# Fitting a minibinder to a helical site on glutamyl-tRNA amidotransferase

How does a small protein grip a surface where greasy side chains lie among charges of both signs? Covering nonpolar atoms is favorable, but it can also strip water from nearby charged groups, which then need new partners. That is the problem a 93-residue minibinder faces at a mostly helical site on glutamyl-tRNA amidotransferase from candidate phyla bacteria. None of these binders has been made or assayed, and all structures and outcomes are computed.

Target sequence: MSLTQDIRKNMFEASKVGDTKCADILKMVLADIKNEEIVLGESLTDEQVLKVLRKQKKRVEDSIEGFTKMNREDLISKEKEQLKVLETYLPALMSEEDITKVIKKVIDESGASSMRDMGLVMGKSMKELGDMADGNTVRNIVQGLLS

Starting binder: MREGETLGELLRRLYEEGREGIEEVAATGKARNIARRLLRLALSLRQLAFTLAFMAAFMPEARREYERLARSKSRDEEGSMRELRRILRRLLR

Folding the sequences together gives this model.
């Protein structure tokens, strides 16, 4: 069963039991998937669906940050609930400890020694880590190790 | 909405109370998407009015609607909610 079909099945089940917050975010994901399929001219692969999910996750995370700055704490719990739903479909993220181990390996193998090498280390680290690490987390760790 | 407060008073109050945060977030490349999520979550006149006030900081058409409604003396909550929803949906299409 494709990831799209899993998401669709879970959206219908959430609707059936009245879990409107789960159903709502999955409907948004399915709408984005359909829009991308129209642009592409064919069904999305599971890898492409994961990119849609990460785009939605980023939007929810940006909203939490914005709501905090605008003093709208009243909306953050709903966003966090939707964030949890999206995360159930995404590969588990590596711990900062494990991310640091990968970055140290990249630094050692590349010979990087300073912030001048930041772009090189970031590029190689994100290639190795893929979707298992948040880019901001990687950047903060690289910056701390090279500075 | 405070008792006796007009729609215009509410809009001006919400912008002034939130000015710093509104203007900070409005200056980001994320503002339009945040506004869409605000509208999606809005259940009250206050939340709809806040959404317009926020959008006025980065969207000229929203600013024109904000300035027009900031002069409103309406105390009709339901009518104001219907009007704000219509405006915001059009602007965020």
């Amino acid at each position: 069963m494709s990831l799209t079909q899993d998401i669709r099945k879970n959206m219908f089940e959430a609707s059936k039991v009245g879990d409107t917050k789960c159903a709502d975010i999955l409907k948004m994901v399915l709408a984005d998937i359909k829009n991308e399929e129209i642009v592409l001219g064919e069904s999305l692969t599971d890898e492409q669906v994961l990119k849609v999910l990460r785009k939605q996750k980023k939007r929810v995370e940006d909203s939490i940050e914005g709501f905090t700055k605008m003093n709208r704490e009243d909306l953050i719990s709903k966003e966090k609930e939707q964030l949890k739903v999206l995360e159930t479909y995404l590969p588990a993220l590596m711990s900062e400890e494990d991310i640091t181990k990968v970055i140290k390996k990249v630094i050692d193998e590349s010979g990087a020694s300073s912030m001048r090498d930041m772009g090189l280390v970031m590029g190689k680290s994100m290639k190795e880590l893929g979707d298992m690490a948040d880019g901001n987390t990687v950047r903060n760790i690289v910056q701390g190790l090279l500075s | 909405m405070r008792e006796g407060e007009t729609l215009g008073e509410l809009l001006r109050r919400l912008y002034e109370e939130g000015r710093e945060g509104i203007e900070e977030v409005a200056a980001t490349g994320k503002a339009r998407n945040i506004a869409r999520r605000l509208l999606r979550l809005a259940l009250s006149l206050r939340q709809l009015a806040f959404t317009l006030a926020f959008m006025a900081a980065f969207m000229p058409e929203a600013r024109r609607e904000y300035e027009r409604l900031a002069r409103s003396k309406s105390r009709d909550e339901e009518g104001s909610m219907r009007e704000l929803r219509r405006i915001l949906r059009r602007l965020l299409r």

In the starting model, binder helix 1 lies against target Gly66, Lys69 and Met70. Helix 2 runs past target Asp62, Phe67 and Glu79, while helix 3 meets target Met70 and Arg72. Each variant is built on the best design so far and compared with it.

## F54I

Binder Phe54, in helix 3, rests on target Met70. Can isoleucine, also nonpolar, do the same job?

Predicted affinity is far lower, and the variant has no reliable placement on the target. A flat ring suits methionine's polarizable sulfur, and the shorter, branched isoleucine probably cannot reproduce that fit.

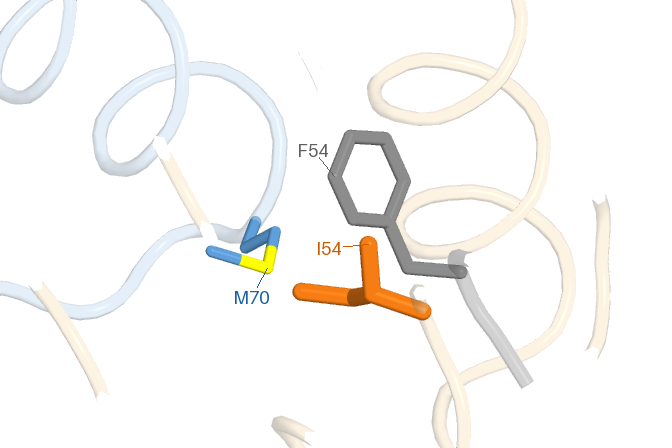
F54I beside target Met70, with the old side chain in gray, the new one in orange and the target's residues in blue. Dashes in these pictures mark polar contacts in a single prediction; some don't hold up in repeat predictions, and the text doesn't count them.

## F50M

One turn away, binder Phe50 lies against target Met70 and Arg72. What happens when flexible methionine replaces it?

The variant comes out behind in the prediction, with its bound position uncertain. A rigid ring may offer both target side chains a broader surface than methionine can. Phe50 stays.

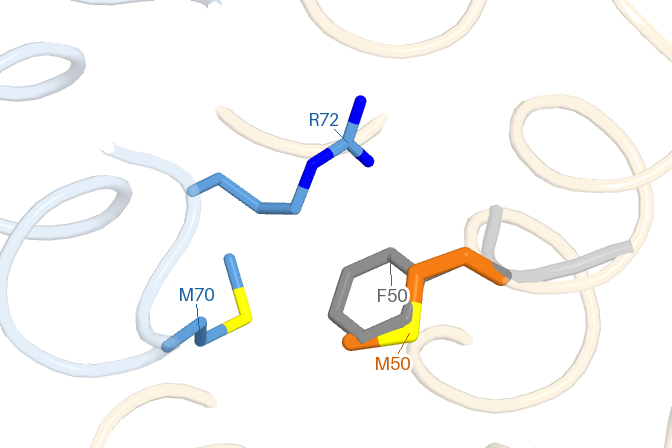
F50M with target Met70 and Arg72.

## N33M

Binder Asn33, in helix 2, only grazes target Arg59. What does methionine do next to this charged residue?

The modelled interface improves, and N33M is carried forward. Met33 settles against Arg59, although binder Ile34 loses its contact with target Asp62. Arginine has a hydrocarbon stem beneath its charged tip, and a longer, nonpolar neighbor can plausibly make use of it.

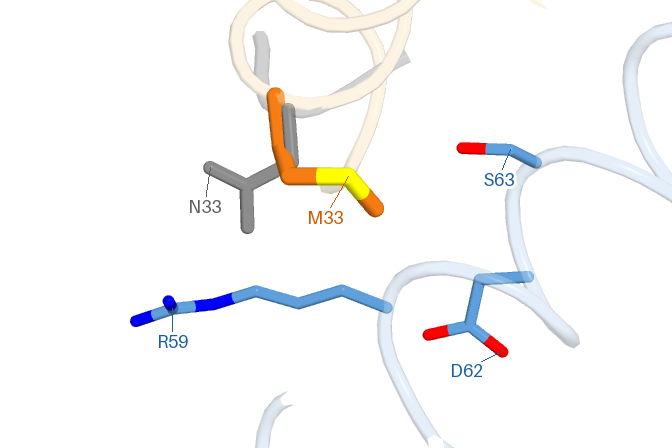
N33M near target Arg59, Asp62 and Ser63.

## Q47W

Binder Gln47, in helix 3, makes only glancing contact with target Arg72, Asp74 and Leu75. How does a bulky tryptophan fare here?

Predicted affinity is lower, so the mutation is dropped. Trp47 does lie against target Leu75 and Lys78, and binder Arg46 gains a salt bridge to target Asp74. These added contacts do not explain the loss.

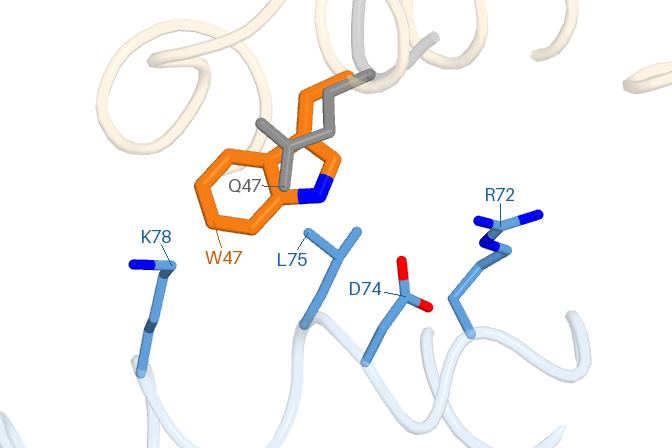
Q47W among target Arg72, Asp74, Leu75 and Lys78.

## E24D, L41F and F54V

Binder Glu24 forms a salt bridge with target Lys69, Leu41 touches target Phe67 and Glu79, and Phe54 covers target Met70. What if they become aspartate, phenylalanine and valine, changing size while keeping their charged or nonpolar character?

The modelled interface deteriorates sharply, and no dependable arrangement of the complex emerges. Losing the Phe54 ring is a reasonable suspect after F54I, but the other mutations may contribute.

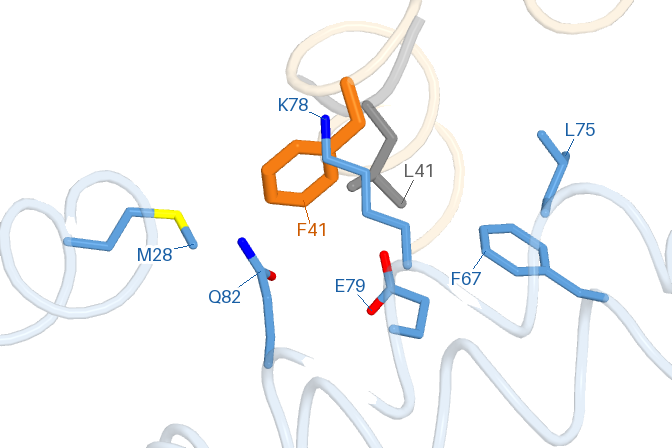
L41F with nearby target residues, including Phe67, Leu75, Lys78 and Glu79.

## Q47D

Binder Gln47 still sits at the fringe of target Arg72, Asp74 and Leu75. With both charges nearby, how is aspartate received?

This variant comes out ahead in the prediction, and Q47D joins N33M in the best design so far. Asp47 forms a salt bridge with Arg72 while also approaching the negative Asp74. The attraction apparently outweighs the repulsion in this design.

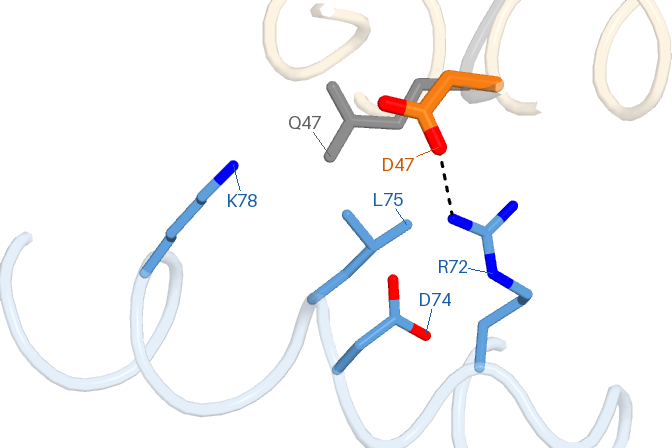
Q47D alongside target Arg72, Asp74, Leu75 and Lys78.

## L38K

Binder Leu38, in helix 2, leans on target Phe67. Can lysine's long carbon chain stand in for it?

Predicted affinity is much lower, and the model cannot place the binder with confidence. The likely cost is lysine's charged tip, which would have to shed water in a largely nonpolar spot near the positive target Arg72.

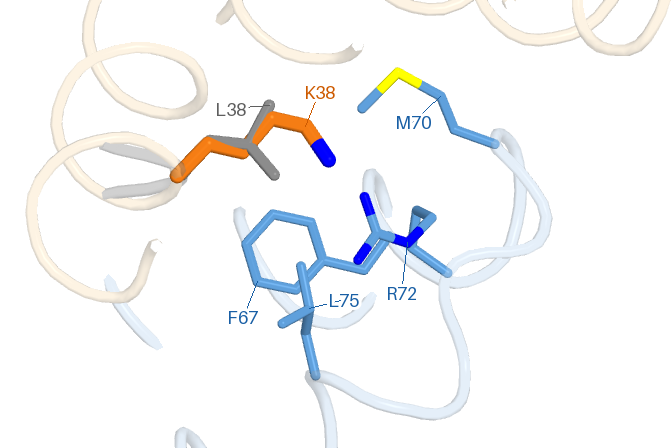
L38K laid onto the earlier design's pose, with target Phe67, Met70, Arg72 and Leu75.

## E24K, K30M and M33Q

Binder Glu24 pairs with target Lys69, Lys30 pairs with target Asp62 while sitting near target Lys58, and Met33 rests on target Arg59. What follows from changing them to lysine, methionine and glutamine, respectively?

The variant falls far behind in the prediction. The new side chains still touch Lys69, Asp62 and Arg59, but the salt bridges at binder positions 24 and 30 are gone, as is the contact of binder Ile34 with target Ser63. Lost charge pairing is a plausible cause, though no single mutation can be blamed.

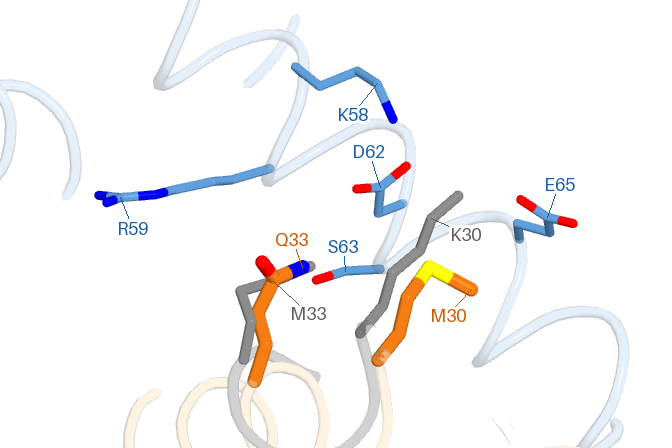
K30M and M33Q facing target Lys58, Arg59, Asp62, Ser63 and Glu65.

## G18D

Binder Gly18, in helix 1, has no lasting contact with the target. What does an aspartate side chain change?

Predicted affinity is about the same, and the best design so far keeps glycine. Asp18 touches and hydrogen-bonds to target Asn71, and binder Ile22 now reaches target Met70. The new hydrogen bond may simply replace ones that water already provides.

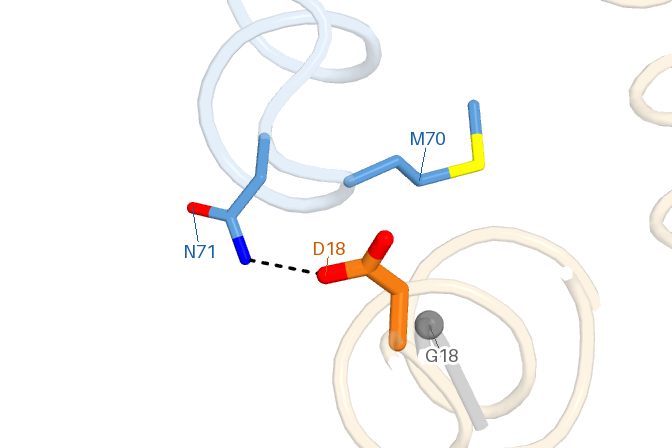
G18D next to target Met70 and Asn71.

## G18D, L38A and D47Q

Binder Gly18 has no steady partner, Leu38 meets target Phe67, and Asp47 bridges to target Arg72 close to target Asp74. How do aspartate at 18, alanine at 38 and a return to glutamine at 47 act together?

Predicted affinity is higher, and all three mutations are carried forward. Asp18 touches target Met70 and hydrogen-bonds to target Asn71, while Ala38 still reaches Phe67. Gln47 now hydrogen-bonds to target Asp74 and Lys78 and rests on target Leu75.

Other binder residues adjust. Ile22 meets target Met70, Arg37 lies against target Glu79, and Leu41 leaves Phe67 but gains a backbone hydrogen bond with target Lys78. Perhaps the small alanine lets the helices seat differently, which would explain why Gln47 now finds partners. L38A is not tried alone, however, so the credit belongs to the combination.

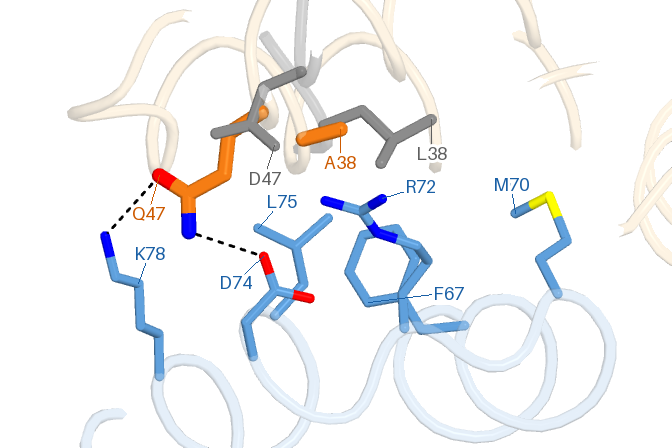
D47Q and L38A with target Phe67, Met70, Arg72, Asp74, Leu75 and Lys78.

## M33W, R37Y and L41T

Along binder helix 2, Met33 touches target Arg59, Arg37 makes a salt bridge to target Glu79 and a hydrogen bond to target Gln82, and Leu41 nestles among target Leu75, Lys78 and Glu79. Can tryptophan, tyrosine and threonine take their places?

The modelled interface deteriorates greatly, leaving no trustworthy picture of the contacts. Tyrosine lacks arginine's charge and threonine lacks leucine's reach. Either could matter, as could tryptophan's bulk.

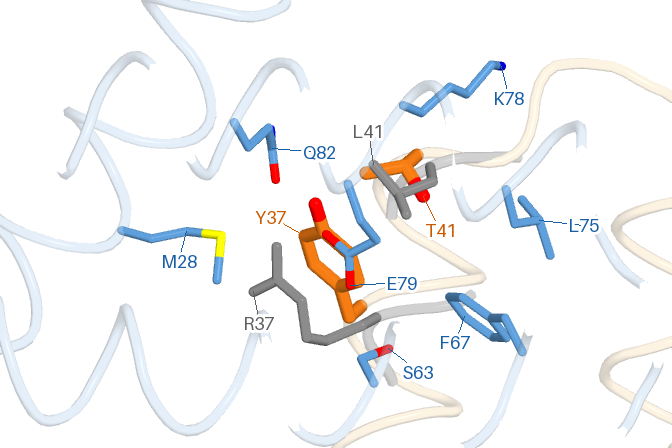
R37Y and L41T laid onto the earlier design's pose, near target residues including Leu75, Lys78, Glu79 and Gln82.

## M33E, R37L and L43Q

Binder Met33 lies on target Arg59, Arg37 engages target Glu79 and Gln82, and the loop residue Leu43 just brushes target Lys78. What is the effect of glutamate, leucine and glutamine in that order?

The prediction puts this variant far behind and leaves its docking unresolved. Glu33 could in principle pair with Arg59, but leucine cannot replace the polar bonds of Arg37. That loss is shared with the previous variant, which is suggestive without isolating it.

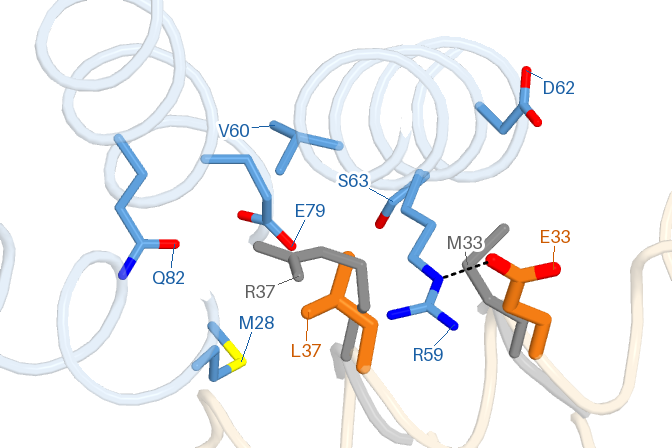
R37L and M33E with target residues including Arg59, Asp62, Glu79 and Gln82.

## I34N, L41Y and F54W

Binder Ile34 contacts target Ser63 and Phe67, Leu41 contacts target Leu75, Lys78 and Glu79, and Phe54 contacts target Met70. How does the site respond to a polar asparagine at 34, with larger tyrosine and tryptophan at 41 and 54?

Predicted affinity is far lower, with no convincing bound structure. Asparagine may be a poor neighbor for Phe67, and the larger rings may crowd the interface, but these effects cannot be separated.

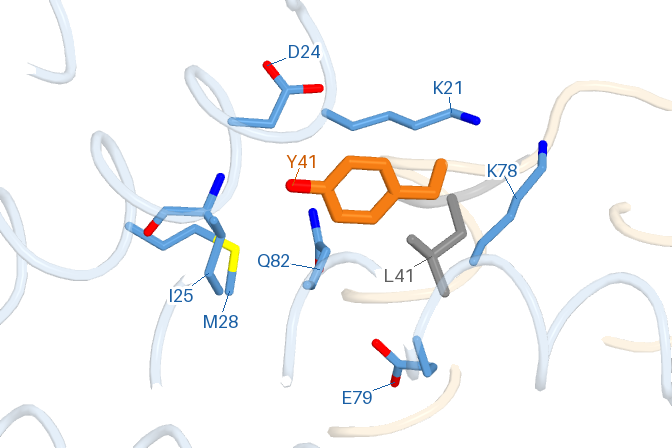
L41Y laid onto the earlier design's pose, with target residues including Ile25, Met28, Lys78 and Glu79.

## D18N, E24H and A38F

Binder Asp18 touches target Met70 and Asn71, Glu24 pairs with target Lys69, and Ala38 meets target Phe67. What if the acids become asparagine and histidine, and the alanine becomes phenylalanine?

The variant comes out far behind in the prediction, and its position on the target is unclear. A ring at 38 might push the helices apart, and mostly neutral histidine would give up the salt bridge. The share due to each mutation is unknown.

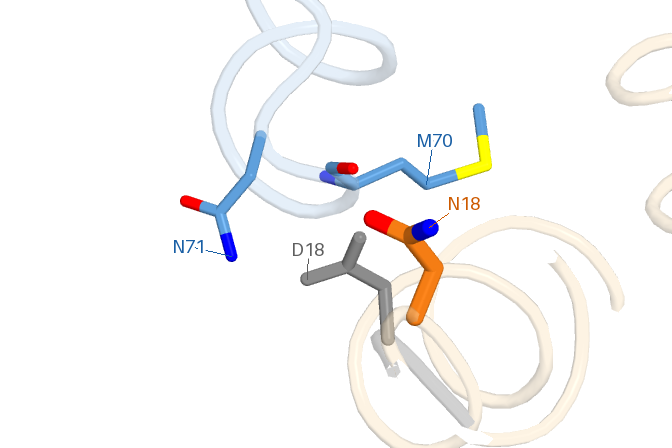
D18N laid onto the earlier design's pose, beside target Met70 and Asn71.

## R46D

Binder Arg46, in helix 3, forms a salt bridge with target Asp74 while lying near the positive target Arg72. Does reversing its charge matter?

Predicted affinity is essentially unchanged, so Arg46 stays. Asp46 pairs with Arg72 and lies near Asp74. Each charge finds both attraction and repulsion here, which probably makes the exchange an even one.

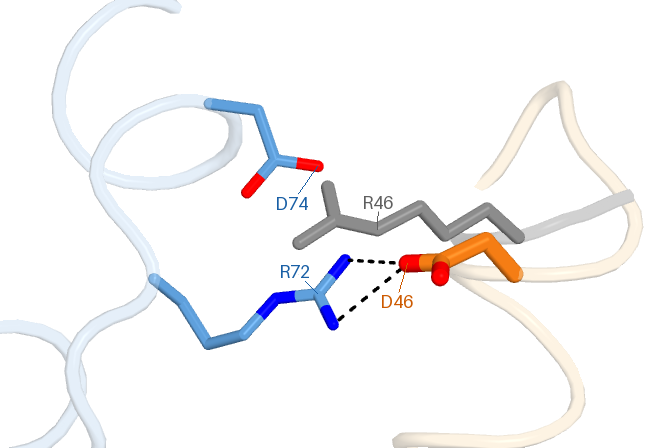
R46D with target Arg72 and Asp74.

## I34Y

Binder Ile34 fits against target Ser63 and Phe67. How does tyrosine, with both a ring and a hydroxyl, suit these neighbors?

The modelled interface deteriorates severely. The binder adopts a different pose, in which Tyr34 touches target Met70 instead. This suggests that the original space is too tight for the ring.

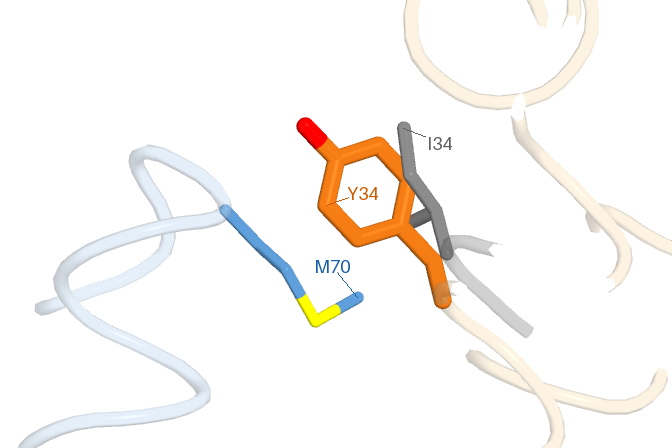
I34Y and target Met70, with the old binder laid onto the new pose.

## I34M, R40V and Q47W

Binder Ile34 touches target Ser63 and Phe67, Arg40 lies along target Met28, and Gln47 hydrogen-bonds to target Asp74 and Lys78 while touching target Leu75. What do methionine, valine and tryptophan bring to these positions?

Predicted affinity is much lower, and no well-defined complex results. Tryptophan, already unfavorable alone in an earlier design, probably cannot reproduce glutamine's hydrogen bonds. Altered packing at 34 and 40 may add to the cost.

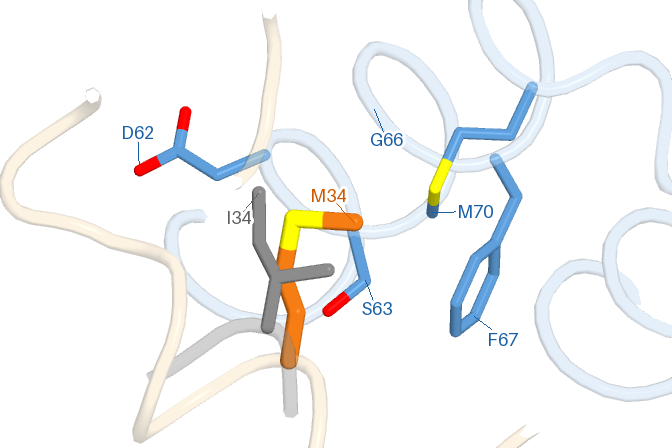
I34M among target Asp62, Ser63, Gly66, Phe67 and Met70.

## What this target wants from a binder

The best design overall is the variant made with G18D, L38A and D47Q. Because position 47 returns to glutamine, it differs from the start by G18D, N33M and L38A, and its predicted affinity is far higher, with a confidently modelled interface.

Final binder: MREGETLGELLRRLYEEDREGIEEVAATGKARMIARRALRLALSLRQLAFTLAFMAAFMPEARREYERLARSKSRDEEGSMRELRRILRRLLR

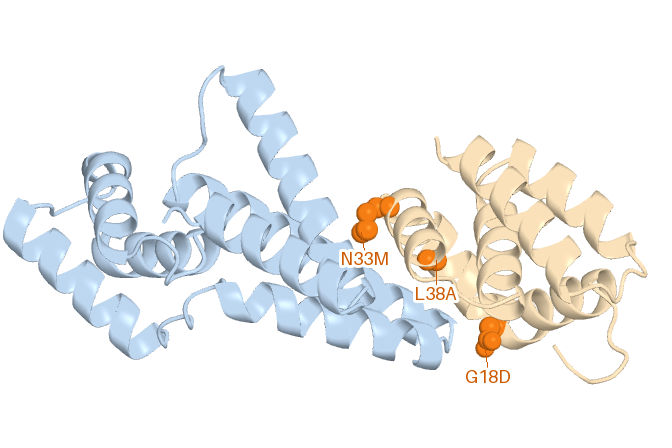
The final complex, with the target in pale blue, the binder in pale orange and the side chains that differ from the start as orange spheres.

The predictions favor a closely fitted nonpolar center over target Phe67, Met70 and Leu75. Single mutations support phenylalanine at binder positions 50 and 54, isoleucine at 34 and, against target Arg59, methionine at 33. Alanine at 38 and leucine at 41 are supported only by combined mutations, while binder Ile22 and Val25 help cover Met70 but are never varied.

Around that center, the favored design matches polar partners. Binder Glu24, Lys30 and Arg37 pair with target Lys69, Asp62 and Glu79, and binder Asp18 and Gln47 supply hydrogen bonds. Binder position 46 accepts either arginine or aspartate.

The predictions argue against lysine at binder position 38, tyrosine at 34, tryptophan at 47, removing the rings at 50 or 54, and combinations that give up the salt bridges at 24, 30 or 37.